Antibody variants against a DUF465 domain-containing protein

The target is a DUF465 domain-containing protein from Hyphomicrobiales: MILRKNCSLVDQRSVVTSEQEQADIRLELARLKQDHADFDAAIQAMIATGCDPLRIQRMKKKKLSCKDKMQQLEDRIIPDIIA

The starting antibody Fv, numbered sequentially along each chain, is: VH: EVQLVQSGAEVKKPGASVKVSCKASGYTEEDYEIHWVRQAPGQGLEWIGGIFPLLDTTKYRRKFQGRVTMTADTSTSTVYMELSSLRSEDTAVYYCTRSKFSLPTDSMEYWGQGTLVTVSS VL: DVQVTQSPSSLSASVGDRVTITCRSSQSLLSSKENNYLSWYLHKPGKAPQLLIYGASSRASGVPDRFSGSGSGTDFTLTISSLQPEDFATYYCLQSFSTSPTFGQGTKVEIK

The two are predicted to dock like this:
Amino acid sequence: MILRKNCSLVDQRSVVTSEQEQADIRLELARLKQDHADFDAAIQAMIATGCDPLRIQRMKKKKLSCKDKMQQLEDRIIPDIIA
Amino acid sequence: EVQLVQSGAEVKKPGASVKVSCKASGYTEEDYEIHWVRQAPGQGLEWIGGIFPLLDTTKYRRKFQGRVTMTADTSTSTVYMELSSLRSEDTAVYYCTRSKFSLPTDSMEYWGQGTLVTVSS
Amino acid sequence: DVQVTQSPSSLSASVGDRVTITCRSSQSLLSSKENNYLSWYLHKPGKAPQLLIYGASSRASGVPDRFSGSGSGTDFTLTISSLQPEDFATYYCLQSFSTSPTFGQGTKVEIK
Repeated sequence: MILRKNCSLVDQRSVVTSEQEQADIRLELARLKQDHADFDAAIQAMIATGCDPLRIQRMKKKKLSCKDKMQQLEDRIIPDIIA
Repeated sequence: EVQLVQSGAEVKKPGASVKVSCKASGYTEEDYEIHWVRQAPGQGLEWIGGIFPLLDTTKYRRKFQGRVTMTADTSTSTVYMELSSLRSEDTAVYYCTRSKFSLPTDSMEYWGQGTLVTVSS
Repeated sequence: DVQVTQSPSSLSASVGDRVTITCRSSQSLLSSKENNYLSWYLHKPGKAPQLLIYGASSRASGVPDRFSGSGSGTDFTLTISSLQPEDFATYYCLQSFSTSPTFGQGTKVEIK
């Protein structure tokens, strides 16, 4: 996944609208939601196969860190941008 | 406490690249977001970009896009920033800093000691 | 980019003075949950920047209570109630609402 903004024009890149910033936040949030779900599934599989508890604990920390970032981004979502 | 220790000063010629390291003590880099901030002589602080080591995902300020690469080595708790195609205006002190996800406002609480990069012909 | 502009660019003050620095954002930094994504930093030459205030008004750990932050949305203020010798430095606000944080241009507080 390309992590850079997909803005192509140089002068327009120096003037970013509220809508573009909200779109960037929503894109990052969508990625984190997928990663959080993937971590959760990985943890369940590791438990089911009797994986080393230290590896399971490390994965749970990843899931927690992912959730913390998601909460920060969710806070910055503006429900309605009125023109 | 968390401490961020950066690599030493660098002197480079225009057109070269520099790679600055930032090693965290006490915690792995993958648990936190690391940002890079620089200050050129007589100038203010300037955000360059950030990396979330857990997911190896990056965000760069547009003016550095294509010249900066941030990477993480979780086995050594170290983050790297590489800046290429150096110009004299890239002469600055470069800081790594850590934001804490548990704070709602994404503030930069811990800072490295800074790395002076001098670009001169 | 979200722009933040500080005022003044510099000021001269004496120990004991009350100092006020403003930061104005080109767009609101207030979230729907009423968090302000504005922080203040102190920076001295040869030292790393130091977080003073986060969330517009919350003091970071170890920061003396003479430092206070106020404001919301687009207009923010850092106040030093009684300037001390160690407070002569350059102060920066930072917006972190967008995915690309931006610093203000800085306010240099000098000894009179």

All structures and binding effects described here are predicted by computation, and none has been measured.

What is your call on heavy Phe52Asp, in CDR-H2: keep, cut, or indifferent?

Result: Keep; predicted binding improves. The phenylalanine rests against target Lys69, whereas the aspartate forms a salt bridge with it, and heavy Leu55 gains contact with target Lys62. A negative charge seems to suit Lys69 better than a ring does. This mutant becomes the best design so far.

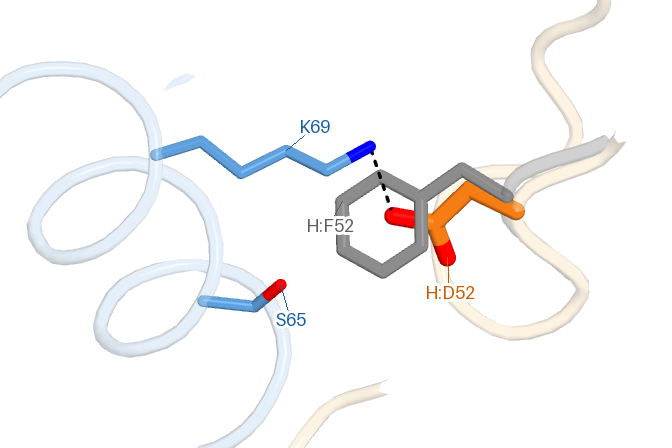
Heavy Phe52Asp, with the old side chain in gray, the new one in orange, and target Ser65 and Lys69 in blue. Throughout, dashed lines are the polar contacts of just the one model drawn; the text goes by what most predictions agree on, which may be fewer bonds.

After light Ser96Lys, in CDR-L3, how well does this antibody bind?

Result: About as well as before, by prediction. The serine's backbone hydrogen bond to target Arg76 gives way to a glancing contact, so that bond appears dispensable here. The change is not kept.

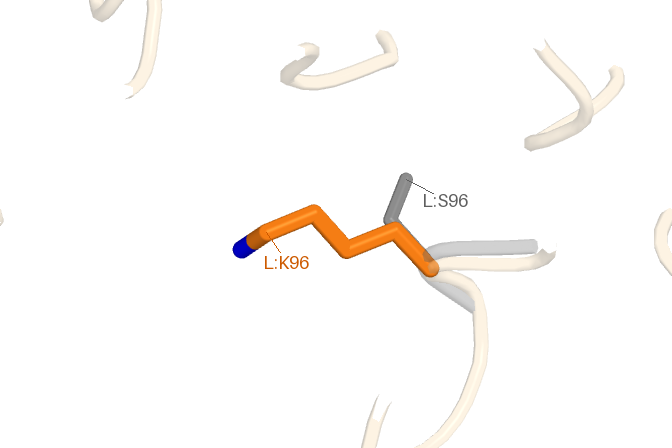
Light Ser96Lys, with no target residue near enough to draw.

Is complex formation favored or disfavored by heavy Asp52Glu?

Result: Disfavored in the model. Glutamate keeps the charge but loses the salt bridge, only grazing target Ser65 and Lys69. Packing also disappears between heavy Glu33 and target Lys69, and between light Thr99 and target Ile25. The extra methylene probably misplaces the carboxylate, and aspartate stays.

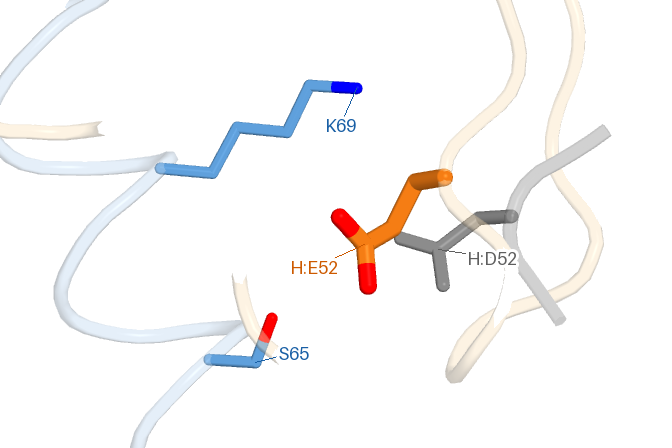
Heavy Asp52Glu beside target Ser65 and Lys69.

Could light Ser31Gly, in CDR-L1, give the antibody a tighter hold?

Result: Yes, a tighter hold is predicted. The serine touches and hydrogen-bonds to target Asp75. Glycine hardly reaches it, but neighboring light Ser32 now bonds to it through both backbone and side chain. Removing a side chain may let the loop settle more favorably. The change is carried forward.

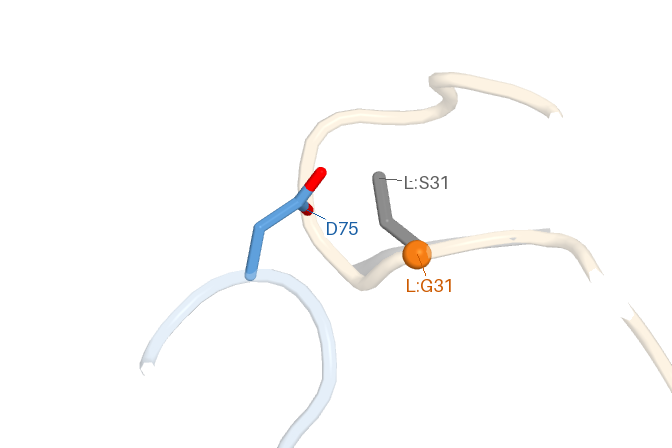
Light Ser31Gly beside target Asp75.

Is binding impaired by light Glu34Gly, in the same loop?

Result: No, it is predicted to be preserved. Both residues only skim target Asp75, which suggests that this side chain contributes little. Light Phe97 gains contact with target Ile25 without evident benefit, and glutamate stays.

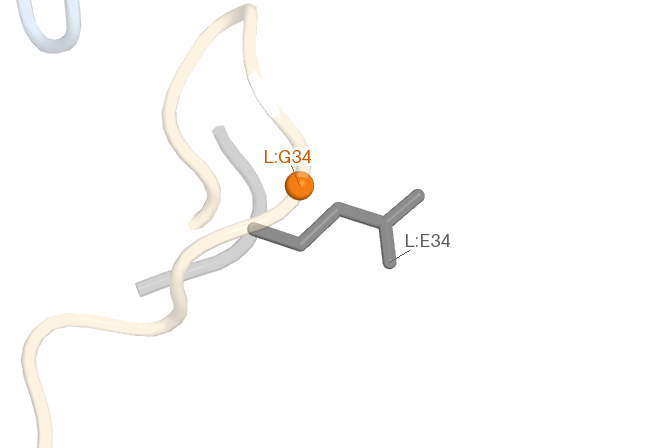
Light Glu34Gly, with no target residue within drawing range.

Should the light Asn35Arg mutant bind worse than the best design so far?

Result: No, it is expected to bind about the same. This CDR-L1 position loses its hydrogen bond to target Asp75, and light Ser32 loses its bond to that residue's backbone. A new salt bridge between heavy Arg62 and target Asp24 may compensate. The change is set aside.

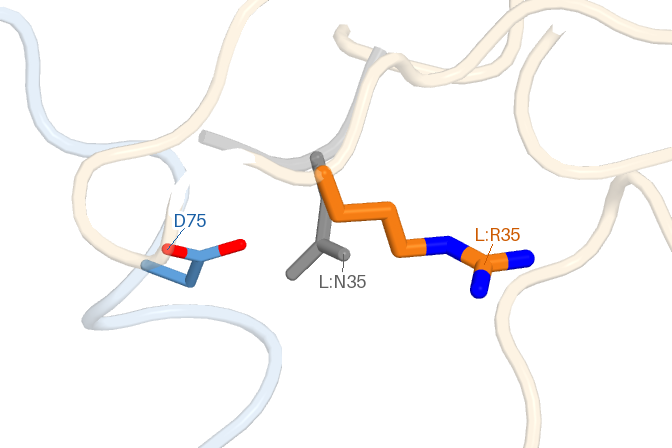
Light Asn35Arg beside target Asp75.

Keep, cut, or indifferent: how would you judge light Glu34His?

Result: Indifferent; computed binding is flat. Histidine, like glutamate and glycine, scarcely meets target Asp75. Light Ser32 loses a hydrogen bond to that aspartate at no apparent cost. Glutamate again stays.

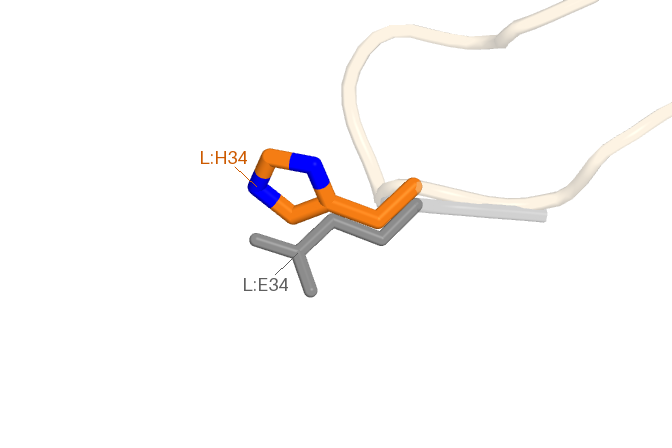
Light Glu34His, with no target residue close enough to show.

How well does the antibody bind after light Phe97Tyr, in CDR-L3?

Result: Probably about as well as before, according to the model. Tyrosine retains the packing and backbone hydrogen bond with target Arg76, adding a bond to that residue's backbone and contact with target Ile25. The cost of stripping water from the hydroxyl may offset these gains. Phenylalanine is retained.

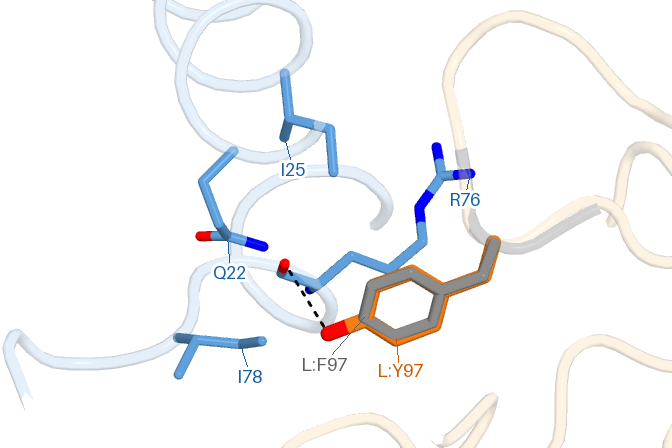
Light Phe97Tyr among target Gln22, Ile25, Arg76 and Ile78.

Does light Gly31Leu favor or disfavor complex formation?

Result: It disfavors it in the prediction. Glycine lies at the edge of target Asp75, but leucine lies against target Asp68, Lys69 and Gln72, with the antibody docked differently. Since glycine also outperforms serine, the earlier arrangement may leave little room for a side chain. Glycine stays.

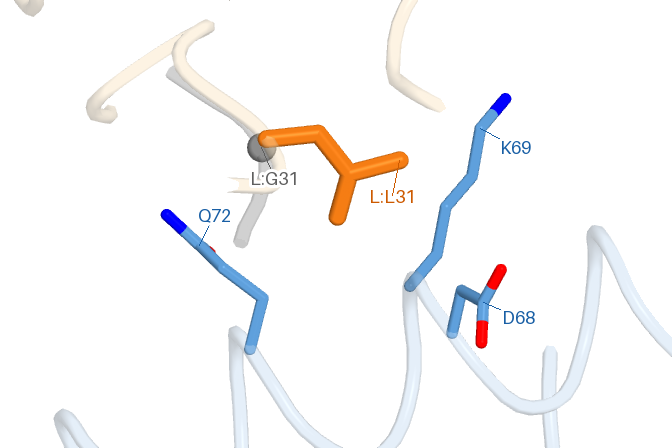
Light Gly31Leu with target Asp68, Lys69 and Gln72.

Does light Thr99Asp, in CDR-L3, impair binding?

Result: Yes, predicted binding is greatly impaired. Threonine nestles against target Asp24 and Ile25, whereas aspartate brings a negative charge near target Glu28. The antibody shifts, losing hydrogen bonds from light Ser32 to target Asp75 and from light Ser96 to target Arg76. Charge repulsion plausibly drives this disruption, and the change is rejected.

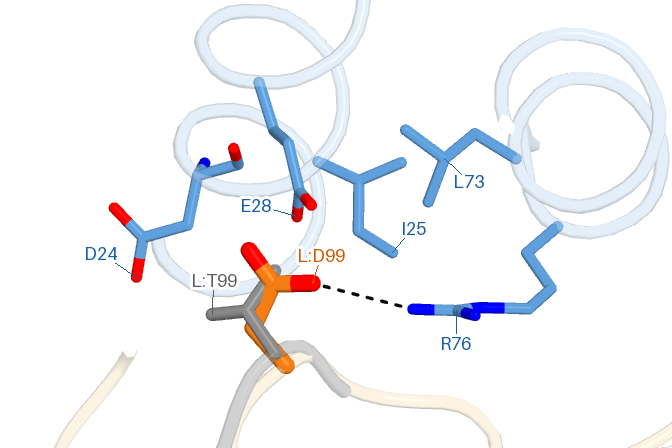
Light Thr99Asp with target Asp24, Ile25, Glu28, Leu73 and Arg76.

Could heavy Asp31Arg, in CDR-H1, tighten the hold on the target?

Result: No, the modelled hold stays similar. Aspartate hydrogen-bonds to target Ser65, while arginine leans on that serine and forms a salt bridge with target Asp68. This looks like an even trade, and aspartate remains.

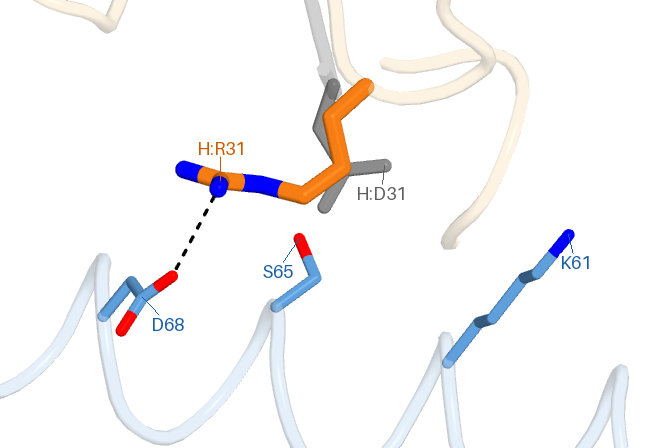
Heavy Asp31Arg with target Lys61, Ser65 and Asp68.

Would you expect heavy Glu29Phe, also in CDR-H1, to bind worse than the best design so far?

Result: No, it is predicted to bind better. Neither residue makes lasting contact with the target, so direct contacts do not explain the gain. The antibody shifts, forming salt bridges from heavy Glu30 to target Arg58 and from heavy Asp31 to target Lys61, while heavy Glu33 loses packing against target Lys69. Phenylalanine may reshape the loop and so position its acidic neighbors. This mutant is now the best design so far.

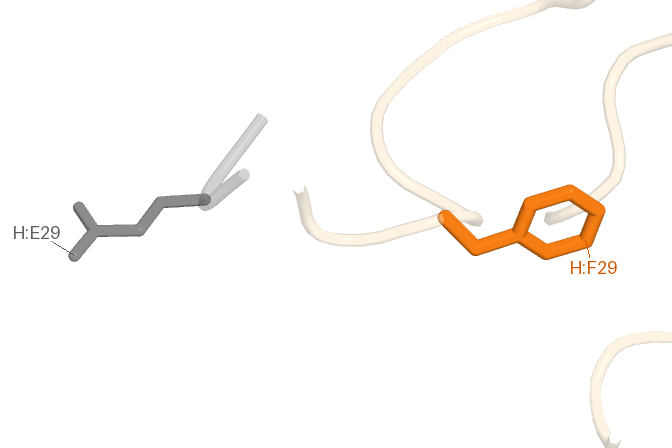
Heavy Glu29Phe, with no target residue near enough to draw.

Is heavy Ser102Gly, in CDR-H3, a keep, a cut, or a matter of indifference?

Result: Indifferent; predicted binding is level. Serine brushes target Lys69, Gln72 and Arg76, and glycine brushes only Gln72. Such faint contacts apparently matter little. Serine stays.

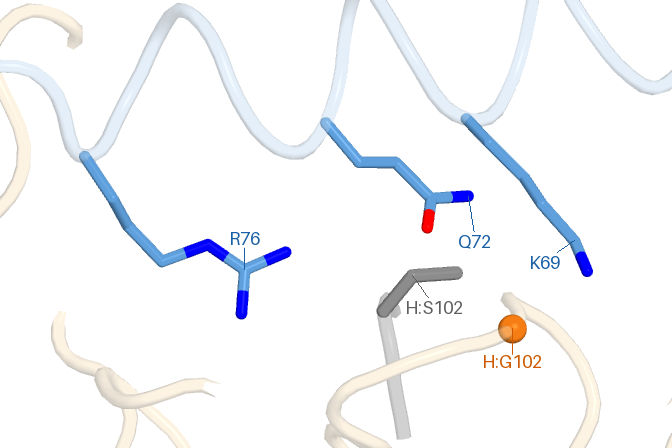
Heavy Ser102Gly with target Lys69, Gln72 and Arg76.

With light Gln27Tyr in CDR-L1, how well does the antibody bind?

Result: It is expected to bind much as before. Glutamine only skirts target Thr17, Ser18 and Glu21. Tyrosine sits against target Ser18 and Ile78 and hydrogen-bonds to target Gln22. The contacts do not explain why this brings no gain. The change is not adopted.

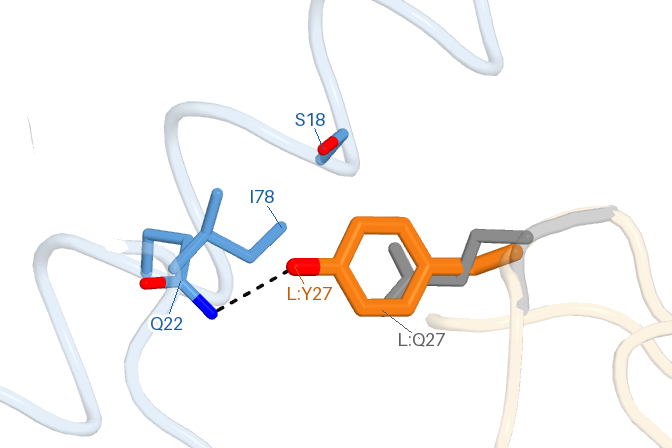
Light Gln27Tyr with target Ser18, Gln22 and Ile78.

Is complex formation favored or disfavored by light Ser28Gly?

Result: Neither; computed formation is essentially unaffected. This CDR-L1 position has no consistent target contact with either residue, so there is probably little to lose. Serine remains.

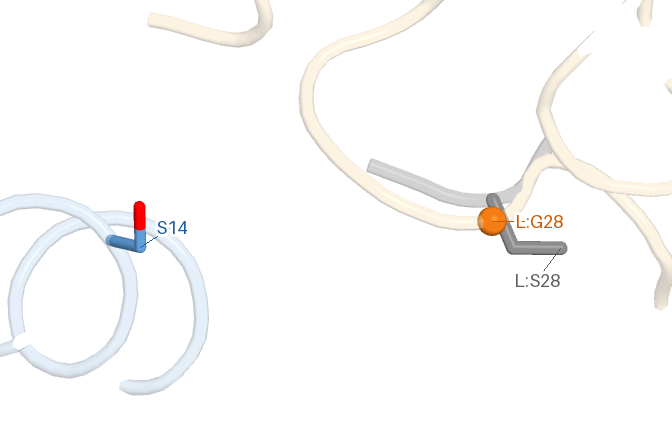
Light Ser28Gly with target Ser14.

Is binding impaired by light Phe97Leu?

Result: No, it is preserved in the model. Leucine keeps the packing and backbone hydrogen bond with target Arg76, as tyrosine does, so an aromatic ring seems unnecessary. Phenylalanine stays.

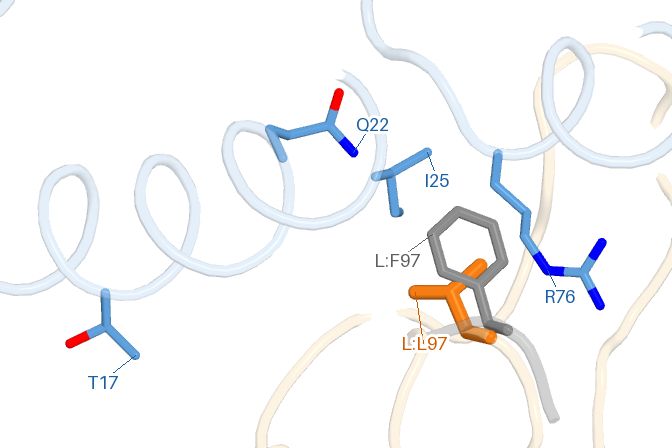
Light Phe97Leu with target Thr17, Gln22, Ile25 and Arg76.

The best design overall combines heavy Phe52Asp, light Ser31Gly and heavy Glu29Phe. It is predicted to bind far better than the start, and its interface is modelled with confidence.

Its sequence is: VH: EVQLVQSGAEVKKPGASVKVSCKASGYTFEDYEIHWVRQAPGQGLEWIGGIDPLLDTTKYRRKFQGRVTMTADTSTSTVYMELSSLRSEDTAVYYCTRSKFSLPTDSMEYWGQGTLVTVSS VL: DVQVTQSPSSLSASVGDRVTITCRSSQSLLGSKENNYLSWYLHKPGKAPQLLIYGASSRASGVPDRFSGSGSGTDFTLTISSLQPEDFATYYCLQSFSTSPTFGQGTKVEIK

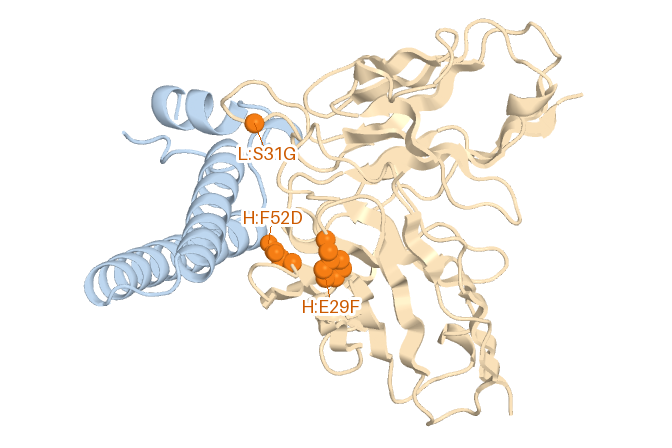
The whole final complex, with the target pale blue, the antibody pale orange, and side chains that differ from the start as orange spheres.

Against this target, the predictions favor acidic heavy-chain residues facing a basic helical surface. Heavy Glu30 pairs with target Arg58, heavy Asp31 with target Lys61, and heavy Glu33 and Asp52 with target Lys69. Reach seems to matter as well as charge, since heavy position 52 prefers aspartate to glutamate. Heavy Leu54 and Leu55 supply nonpolar packing around target Lys62, heavy Leu103 meets target Gln72, and heavy Phe29 appears to help indirectly.

On the light chain, the predictions favor glycine at position 31, with Ser32, Asn35 and Tyr37 offering hydrogen bonds to target Asp75, although Asn35 is replaceable by arginine. Light position 97 accepts phenylalanine, tyrosine or leucine against target Arg76, and neutral light Thr99 suits target Ile25. They argue against a bulky residue such as leucine at light position 31 and, most strongly, against aspartate at light position 99, close to target Glu28.